Mutating a minibinder against UPF0310 protein B30_07481

The binder covers a surface of the bacterial UPF0310 protein B30_07481 that is made mostly of loops, with some strand and helix. Hydrophobic side chains lie there among charged residues and exposed backbone groups.

Target sequence: MRKYWIGVAAGTHVAKGVAEGFAQLGHGKQAPVQRLSIGDWIAYYAPREGLGEGAPVQAFVAIGEVTSLVYQAQQAPGFCPYRRDVAYVATARPAPIRPLLPRLKFIPDQTHWGMPFRRGVFAVSRDDFAVIAGAMGVSVPAEVGLL

Starting binder, 86 residues: QLTPEQQKKFAETFKNLVEEIEQNLTPEQRKEFRKWMKKNGKKFERLFQRKLFAMKSKGAKYKLLRAINDKAQEPGGIEKLLDVVA

Predicted structure:
Amino acid sequence: MRKYWIGVAAGTHVAKGVAEGFAQLGHGKQAPVQRLSIGDWIAYYAPREGLGEGAPVQAFVAIGEVTSLVYQAQQAPGFCPYRRDVAYVATARPAPIRPLLPRLKFIPDQTHWGMPFRRGVFAVSRDDFAVIAGAMGVSVPAEVGLL
Amino acid sequence: QLTPEQQKKFAETFKNLVEEIEQNLTPEQRKEFRKWMKKNGKKFERLFQRKLFAMKSKGAKYKLLRAINDKAQEPGGIEKLLDVVA
């Protein structure tokens, strides 16, 4: 059964992944990307452009379908992060989080709406993911043979 | 014929496939799958390798991997995994 994921990363890190067609989670650790499966969908939320001090983004900035098994890459000397290939939707538009808050069931407390995003990766319902995808101008394929 | 480097890369790919299958199974299905793999694992690996390397596009490889994962999760589907990679 297909799963739907929210990944959390700085906007500049997401942009690198979009440009090269991959997802990298939890600072390149294996466990976060291993939880994904081929055929799952992921949308990236970016709190800021950079780590810790970048300008605010507070938006979903990329969305796509996982298309490979987990693998390890060489990104820099001594840094070999774990990744999944992702077919990012090129026509996706950024979607600010604040207009979506009343529609997202995984955010039950609109005052403390940032709490779920303290996780680096987490699963959401298909209905919540469709709200995000729709705001980004993206249609998620229907699940055929849902159980 | 695969080079030693290609064989090592394929072994890693197959390991990752098996782990992905297991993570999507219930505990009872994992027991079933591990038992099935003891009997069929070498044949499954050989057929998967042959089919994977016959594929020319990323799209075809994606579809094969999806089919394996989906079949394994179906009731009775583990017993049919050889058919998927045949």

Helix 1 of the binder runs past target Q34 to I38 and meets target K3, L69, V70 and R84. Helix 3 shares target I38 and L69 with it and also reaches target E65, T67 and the N-terminus. All structures and binding changes here are computed predictions, not observations. Each variant is made from the parent sequence, meaning the best design so far, and every mutation is in the binder.

It would seem that R66->V leaves predicted affinity for the target lower. In helix 3, the arginine forms a salt bridge with target E65 and lies against target I38 and G39, although it is close to the like charge of target R2. Valine keeps only the I38 contact. Binder D70 gains a salt bridge with target R2, which apparently does not make up for what the arginine supplied. The starting design remains the parent.

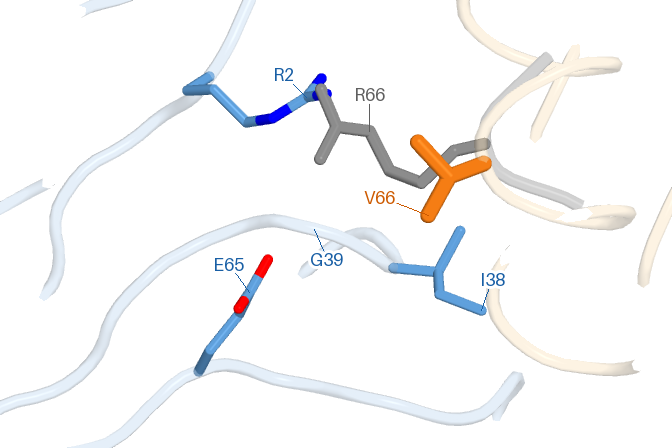
R66->V, with the old side chain in gray, the new one in orange, and target R2, I38, G39 and E65 in blue. These views use one predicted model apiece and draw its polar contacts as dashes; a bond that most other predictions lack is treated as absent in the text.

Assuming the binder acquires E20->L, the complex is predicted to be far less stable. This helix 1 glutamate rests against target S37 and L69, hydrogen bonds to the backbone of target I38 and pairs with target R84. Leucine is similar in size but can make neither polar interaction, which is the likely cost. The variant cannot be placed reliably on the target, and E20 stays.

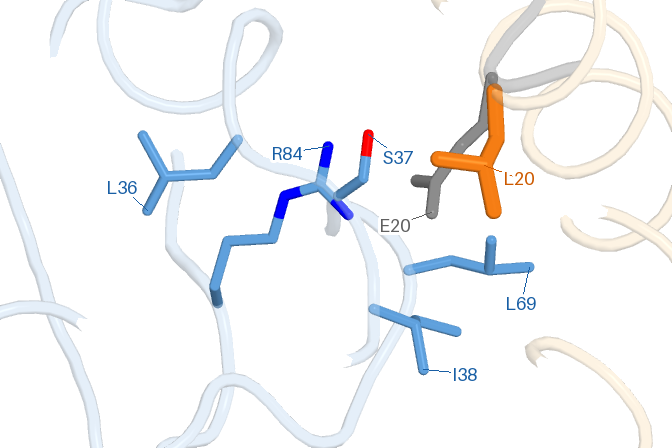
E20->L laid onto the parent's pose, near target S37, I38, L69 and R84.

For the variant with E19->Q and Y62->F, predicted affinity improves. In helix 1, E19 hydrogen bonds to target Q34, which the glutamine only grazes. In helix 3, phenylalanine keeps the tyrosine's contacts with target I38 and T67, and lies against target E65 instead of hydrogen bonding to it. Nearby, binder R66 shifts from target I38 and G39 toward target R2, and binder D70 forms a salt bridge with R2. This variant alone cannot divide the credit between the mutations. Both are carried into the new parent sequence.

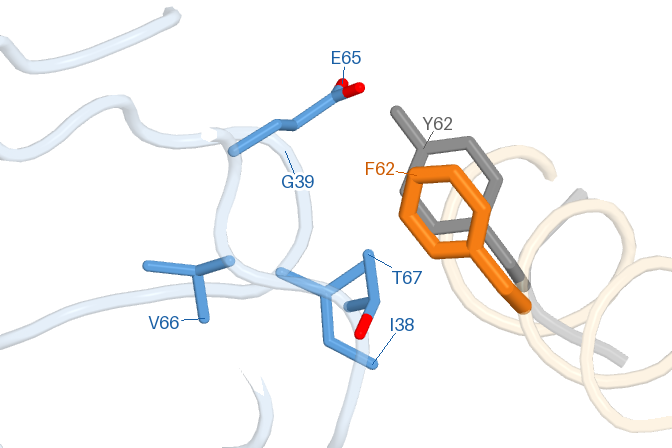
Y62->F with target I38, E65 and T67.

The R66->Y variant, set against the parent sequence, is predicted to be a far weaker binder. The arginine touches target R2 and pairs with target E65, whereas the tyrosine variant has no dependable bound arrangement. A rigid, neutral ring is probably a poor substitute for a flexible cation beside that glutamate. R66 is kept.

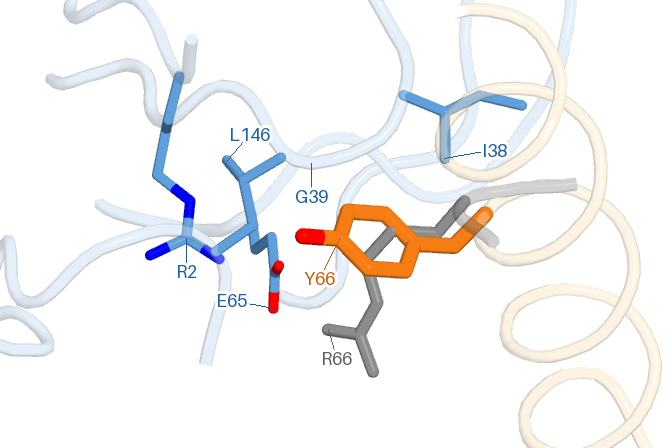
R66->Y with target R2, I38, G39 and E65.

The computed verdict on E20->V is that binding is much worsened. Valine is short, branched and nonpolar, with nothing to offer target R84 or the backbone of target I38, the glutamate's polar partners. As with leucine, the binder's placement becomes uncertain, which points to the missing carboxylate. The parent is unchanged.

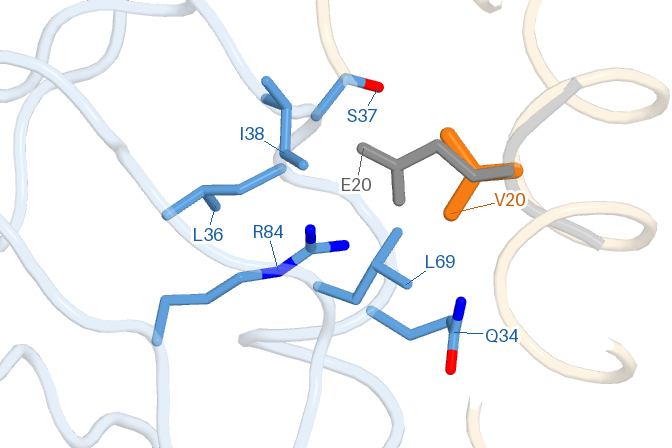
E20->V overlaid on the parent's pose, with target S37, I38, L69 and R84.

T13->Y appears to leave modelled affinity about where it was. The threonine in helix 1 only brushes target L69, and the larger tyrosine settles against it. Fuller contact at this spot brings no clear benefit, and the mutation is not carried forward.

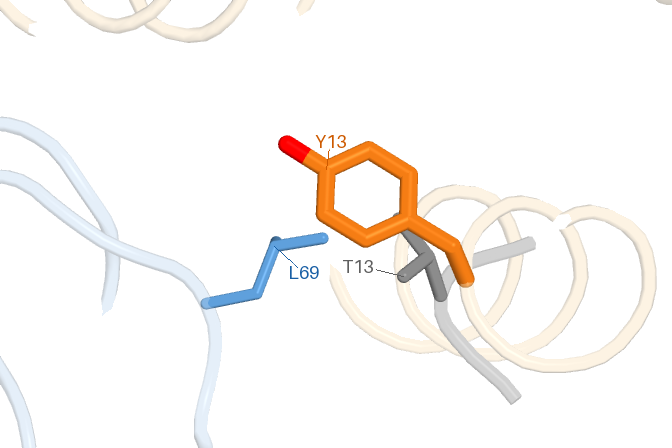
T13->Y beside target L69.

If the binder takes on E20->R, the complex is expected to be much less stable. The mutation replaces the negative partner of target R84 with a longer, positive side chain that would presumably repel it and could not accept a backbone hydrogen bond as glutamate does. No trustworthy pose emerges to confirm this. The parent keeps E20.

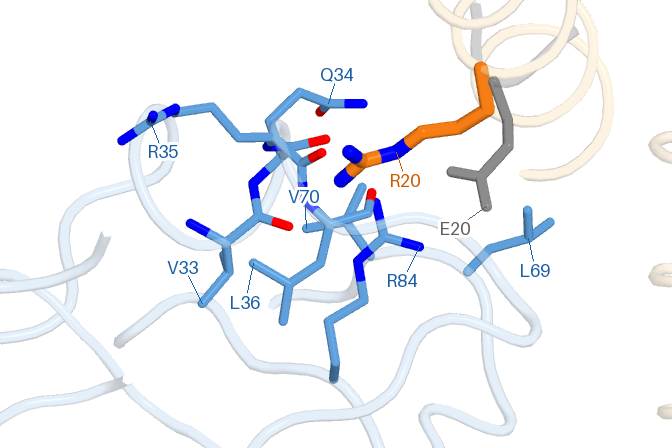
E20->R laid onto the parent's pose, near target Q34, L36, L69 and R84.

For the F62->S variant, computed affinity declines. The phenyl ring spans target I38, E65 and T67, while serine reaches only T67, touching it and hydrogen bonding to its backbone. Binder R66 also stops resting against target R2, and binder D70 loses its salt bridge there. The new hydrogen bond seems to be worth less than the surface the ring covers, and F62 stays.

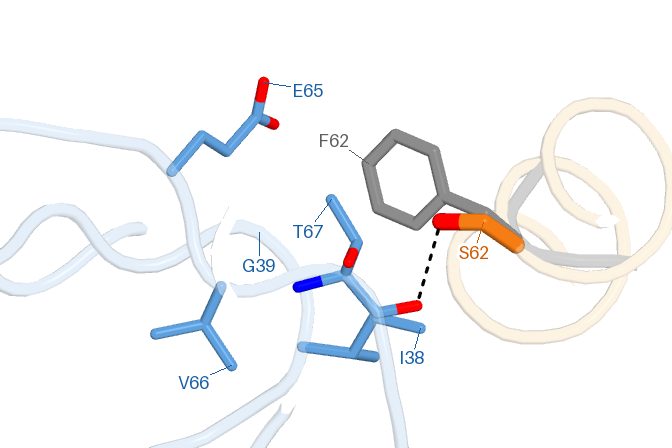
F62->S with target I38, E65 and T67.

The N16->L variant, compared with the parent sequence, is modelled as a roughly equivalent binder. The asparagine in helix 1 sits against target L69 and V70 and hydrogen bonds to the V70 backbone. Leucine makes only glancing contact with either residue, so that hydrogen bond looks dispensable. The mutation is not adopted.

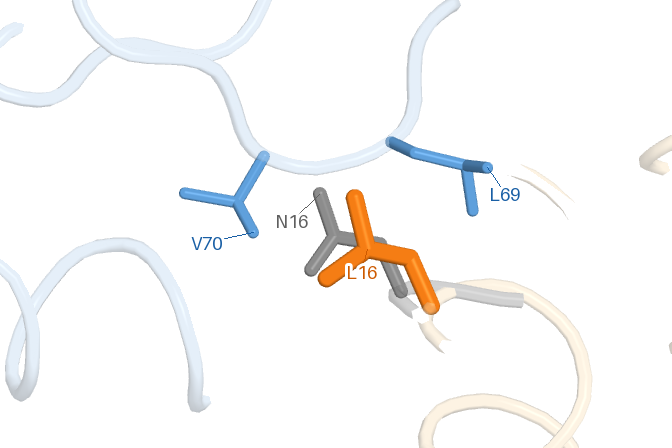
N16->L beside target L69 and V70.

With N24->Q and R66->S in the binder, the predicted verdict is greatly worsened binding. N24 in helix 1 hydrogen bonds to target K3 and S37, but the longer glutamine merely leans on S37. Serine at binder position 66 gives up the salt bridge to target E65 and scarcely reaches target I38. Binder N16 also loses its packing with target L69, and binder D70 its bridge to target R2. Both mutations remove polar interactions, so either could be responsible, and neither is kept.

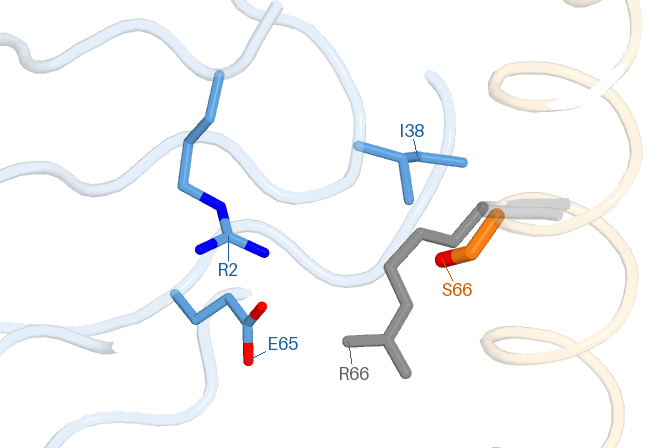
R66->S with target R2, I38 and E65.

It would seem that N16->T leaves predicted affinity higher. Threonine stays against target L69 while giving up the asparagine's contact and hydrogen bond with target V70, and binder R66 regains contact with target G39. A compact, branched side chain may fit beside L69 better than asparagine or leucine does, though the contacts do not fully explain the gain. T16 joins Q19 and F62 in the parent sequence.

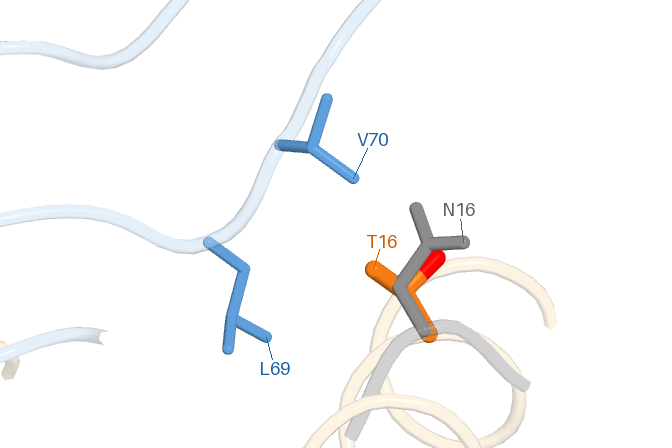
N16->T beside target L69 and V70.

Assuming the binder acquires F62->Y, the modelled complex is less stable. Tyrosine still meets target I38 and T67 and restores the hydrogen bond to target E65, but the ring's packing with E65 goes, as does the bridge from binder D70 to target R2. The hydroxyl may cost more to remove from water than its bond repays. This reversal isolates position 62 and suggests that Y62->F contributed to the earlier gain, while the effect of E19->Q remains unknown. F62 is retained.

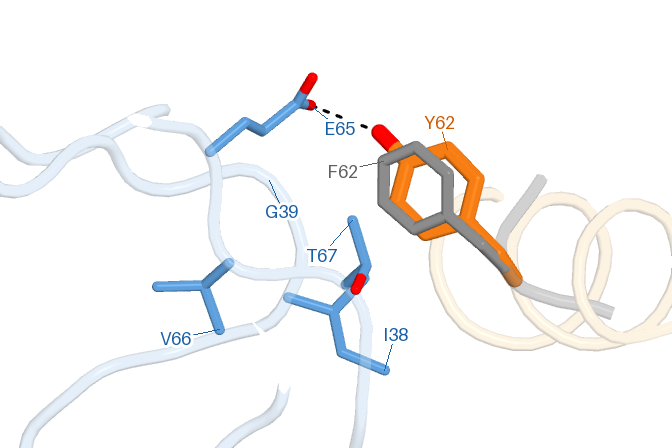
F62->Y with target I38, E65 and T67.

For the variant with E20->W and D70->Y, predicted affinity falls sharply. In the parent, binder E20 pairs with target R84, and binder D70, in helix 3, with target R2. Both acids become bulky, neutral aromatics, and no binding mode can be assigned with confidence. The earlier results at position 20 suggest that E20->W could be enough to cause this, so little is learned about D70->Y. Both are dropped.

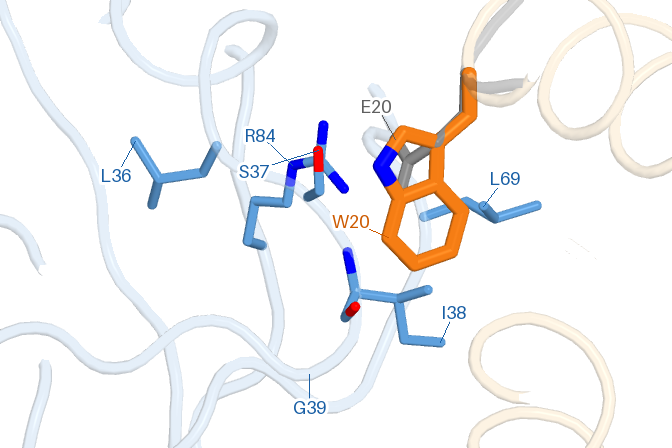
E20->W overlaid on the parent's pose, with target S37, I38, L69 and R84.

The variant with L17->W and R66->V, set against the parent sequence, is computed to bind far more weakly. In helix 1, tryptophan presses on target L69, which the leucine hardly reaches, but binder T16 loses its own contact with L69. Valine again touches target I38 and forfeits target G39 and the salt bridge to target E65, while binder F62 picks up G39. R66->V was unfavorable alone in an earlier parent, and crowding by the tryptophan may add to the loss. The parent stands.

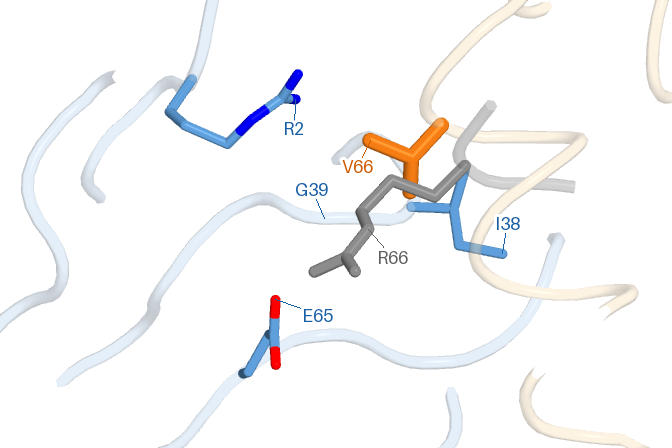
R66->V with target R2, I38, G39 and E65.

The modelled verdict on K58->E with L65->S is that binding is much worsened. Both sit in helix 3, where K58 just skims target D85 and L65 covers target I38 and L69. Serine would strip away that hydrophobic cover, and glutamate would bring a like charge near D85. The variant's position on the target is uncertain and the two effects cannot be separated. Neither mutation is carried forward.

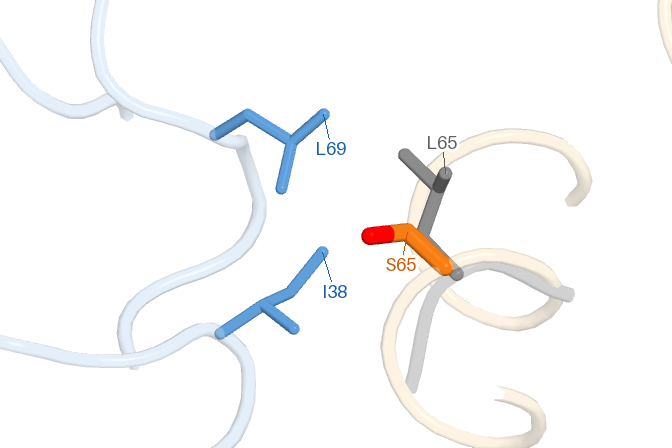
L65->S laid onto the parent's pose, beside target I38 and L69.

E20->Y together with N24->E appears to leave expected affinity far lower. Tyrosine removes the carboxylate that engages target R84 and the I38 backbone, and glutamate replaces the short amide that bonds to target K3 and S37. No reliable complex is found. An acid one helical turn along evidently does not rescue the loss of E20 in this variant, and the parent is unchanged.

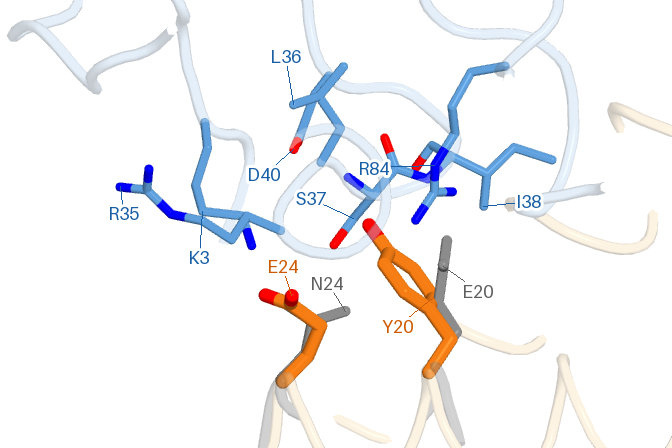
E20->Y and N24->E overlaid on the parent's pose, with target K3, S37, I38 and R84.

The best design overall carries N16->T, E19->Q and Y62->F. It is predicted to bind far better than the starting design, and its interface is modelled with confidence.

Final binder: QLTPEQQKKFAETFKTLVQEIEQNLTPEQRKEFRKWMKKNGKKFERLFQRKLFAMKSKGAKFKLLRAINDKAQEPGGIEKLLDVVA

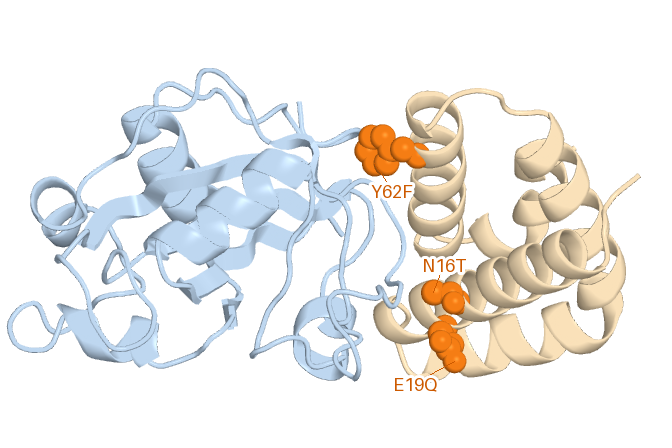
The final complex, with the target in pale blue, the binder in pale orange and the side chains that differ from the start as orange spheres.

The predictions favor a binder that covers target I38 and L69 and surrounds them with well-matched polar groups. On helix 1, the clearest preference is glutamate at position 20, linking target R84 and the I38 backbone, since every variant without it fares far worse. A compact threonine is preferred at binder position 16, against target L69. Binder Q23 hydrogen bonds to the backbone of target Q34 and L36, and binder N24 to target K3 and S37, although Q23 is never varied and N24 never alone.

On helix 3, the predictions favor phenylalanine at position 62 over tyrosine or serine, and arginine at 66 to pair with target E65, even with target R2 nearby. Binder L65 supplies hydrophobic cover and binder D70 an acid for target R2, both tested only in double mutants. The changes to avoid are replacing the charged side chains at binder positions 20 and 66, and trading the plain ring at 62 for a hydrogen bond. Added bulk near target L69 brings no predicted gain in these variants.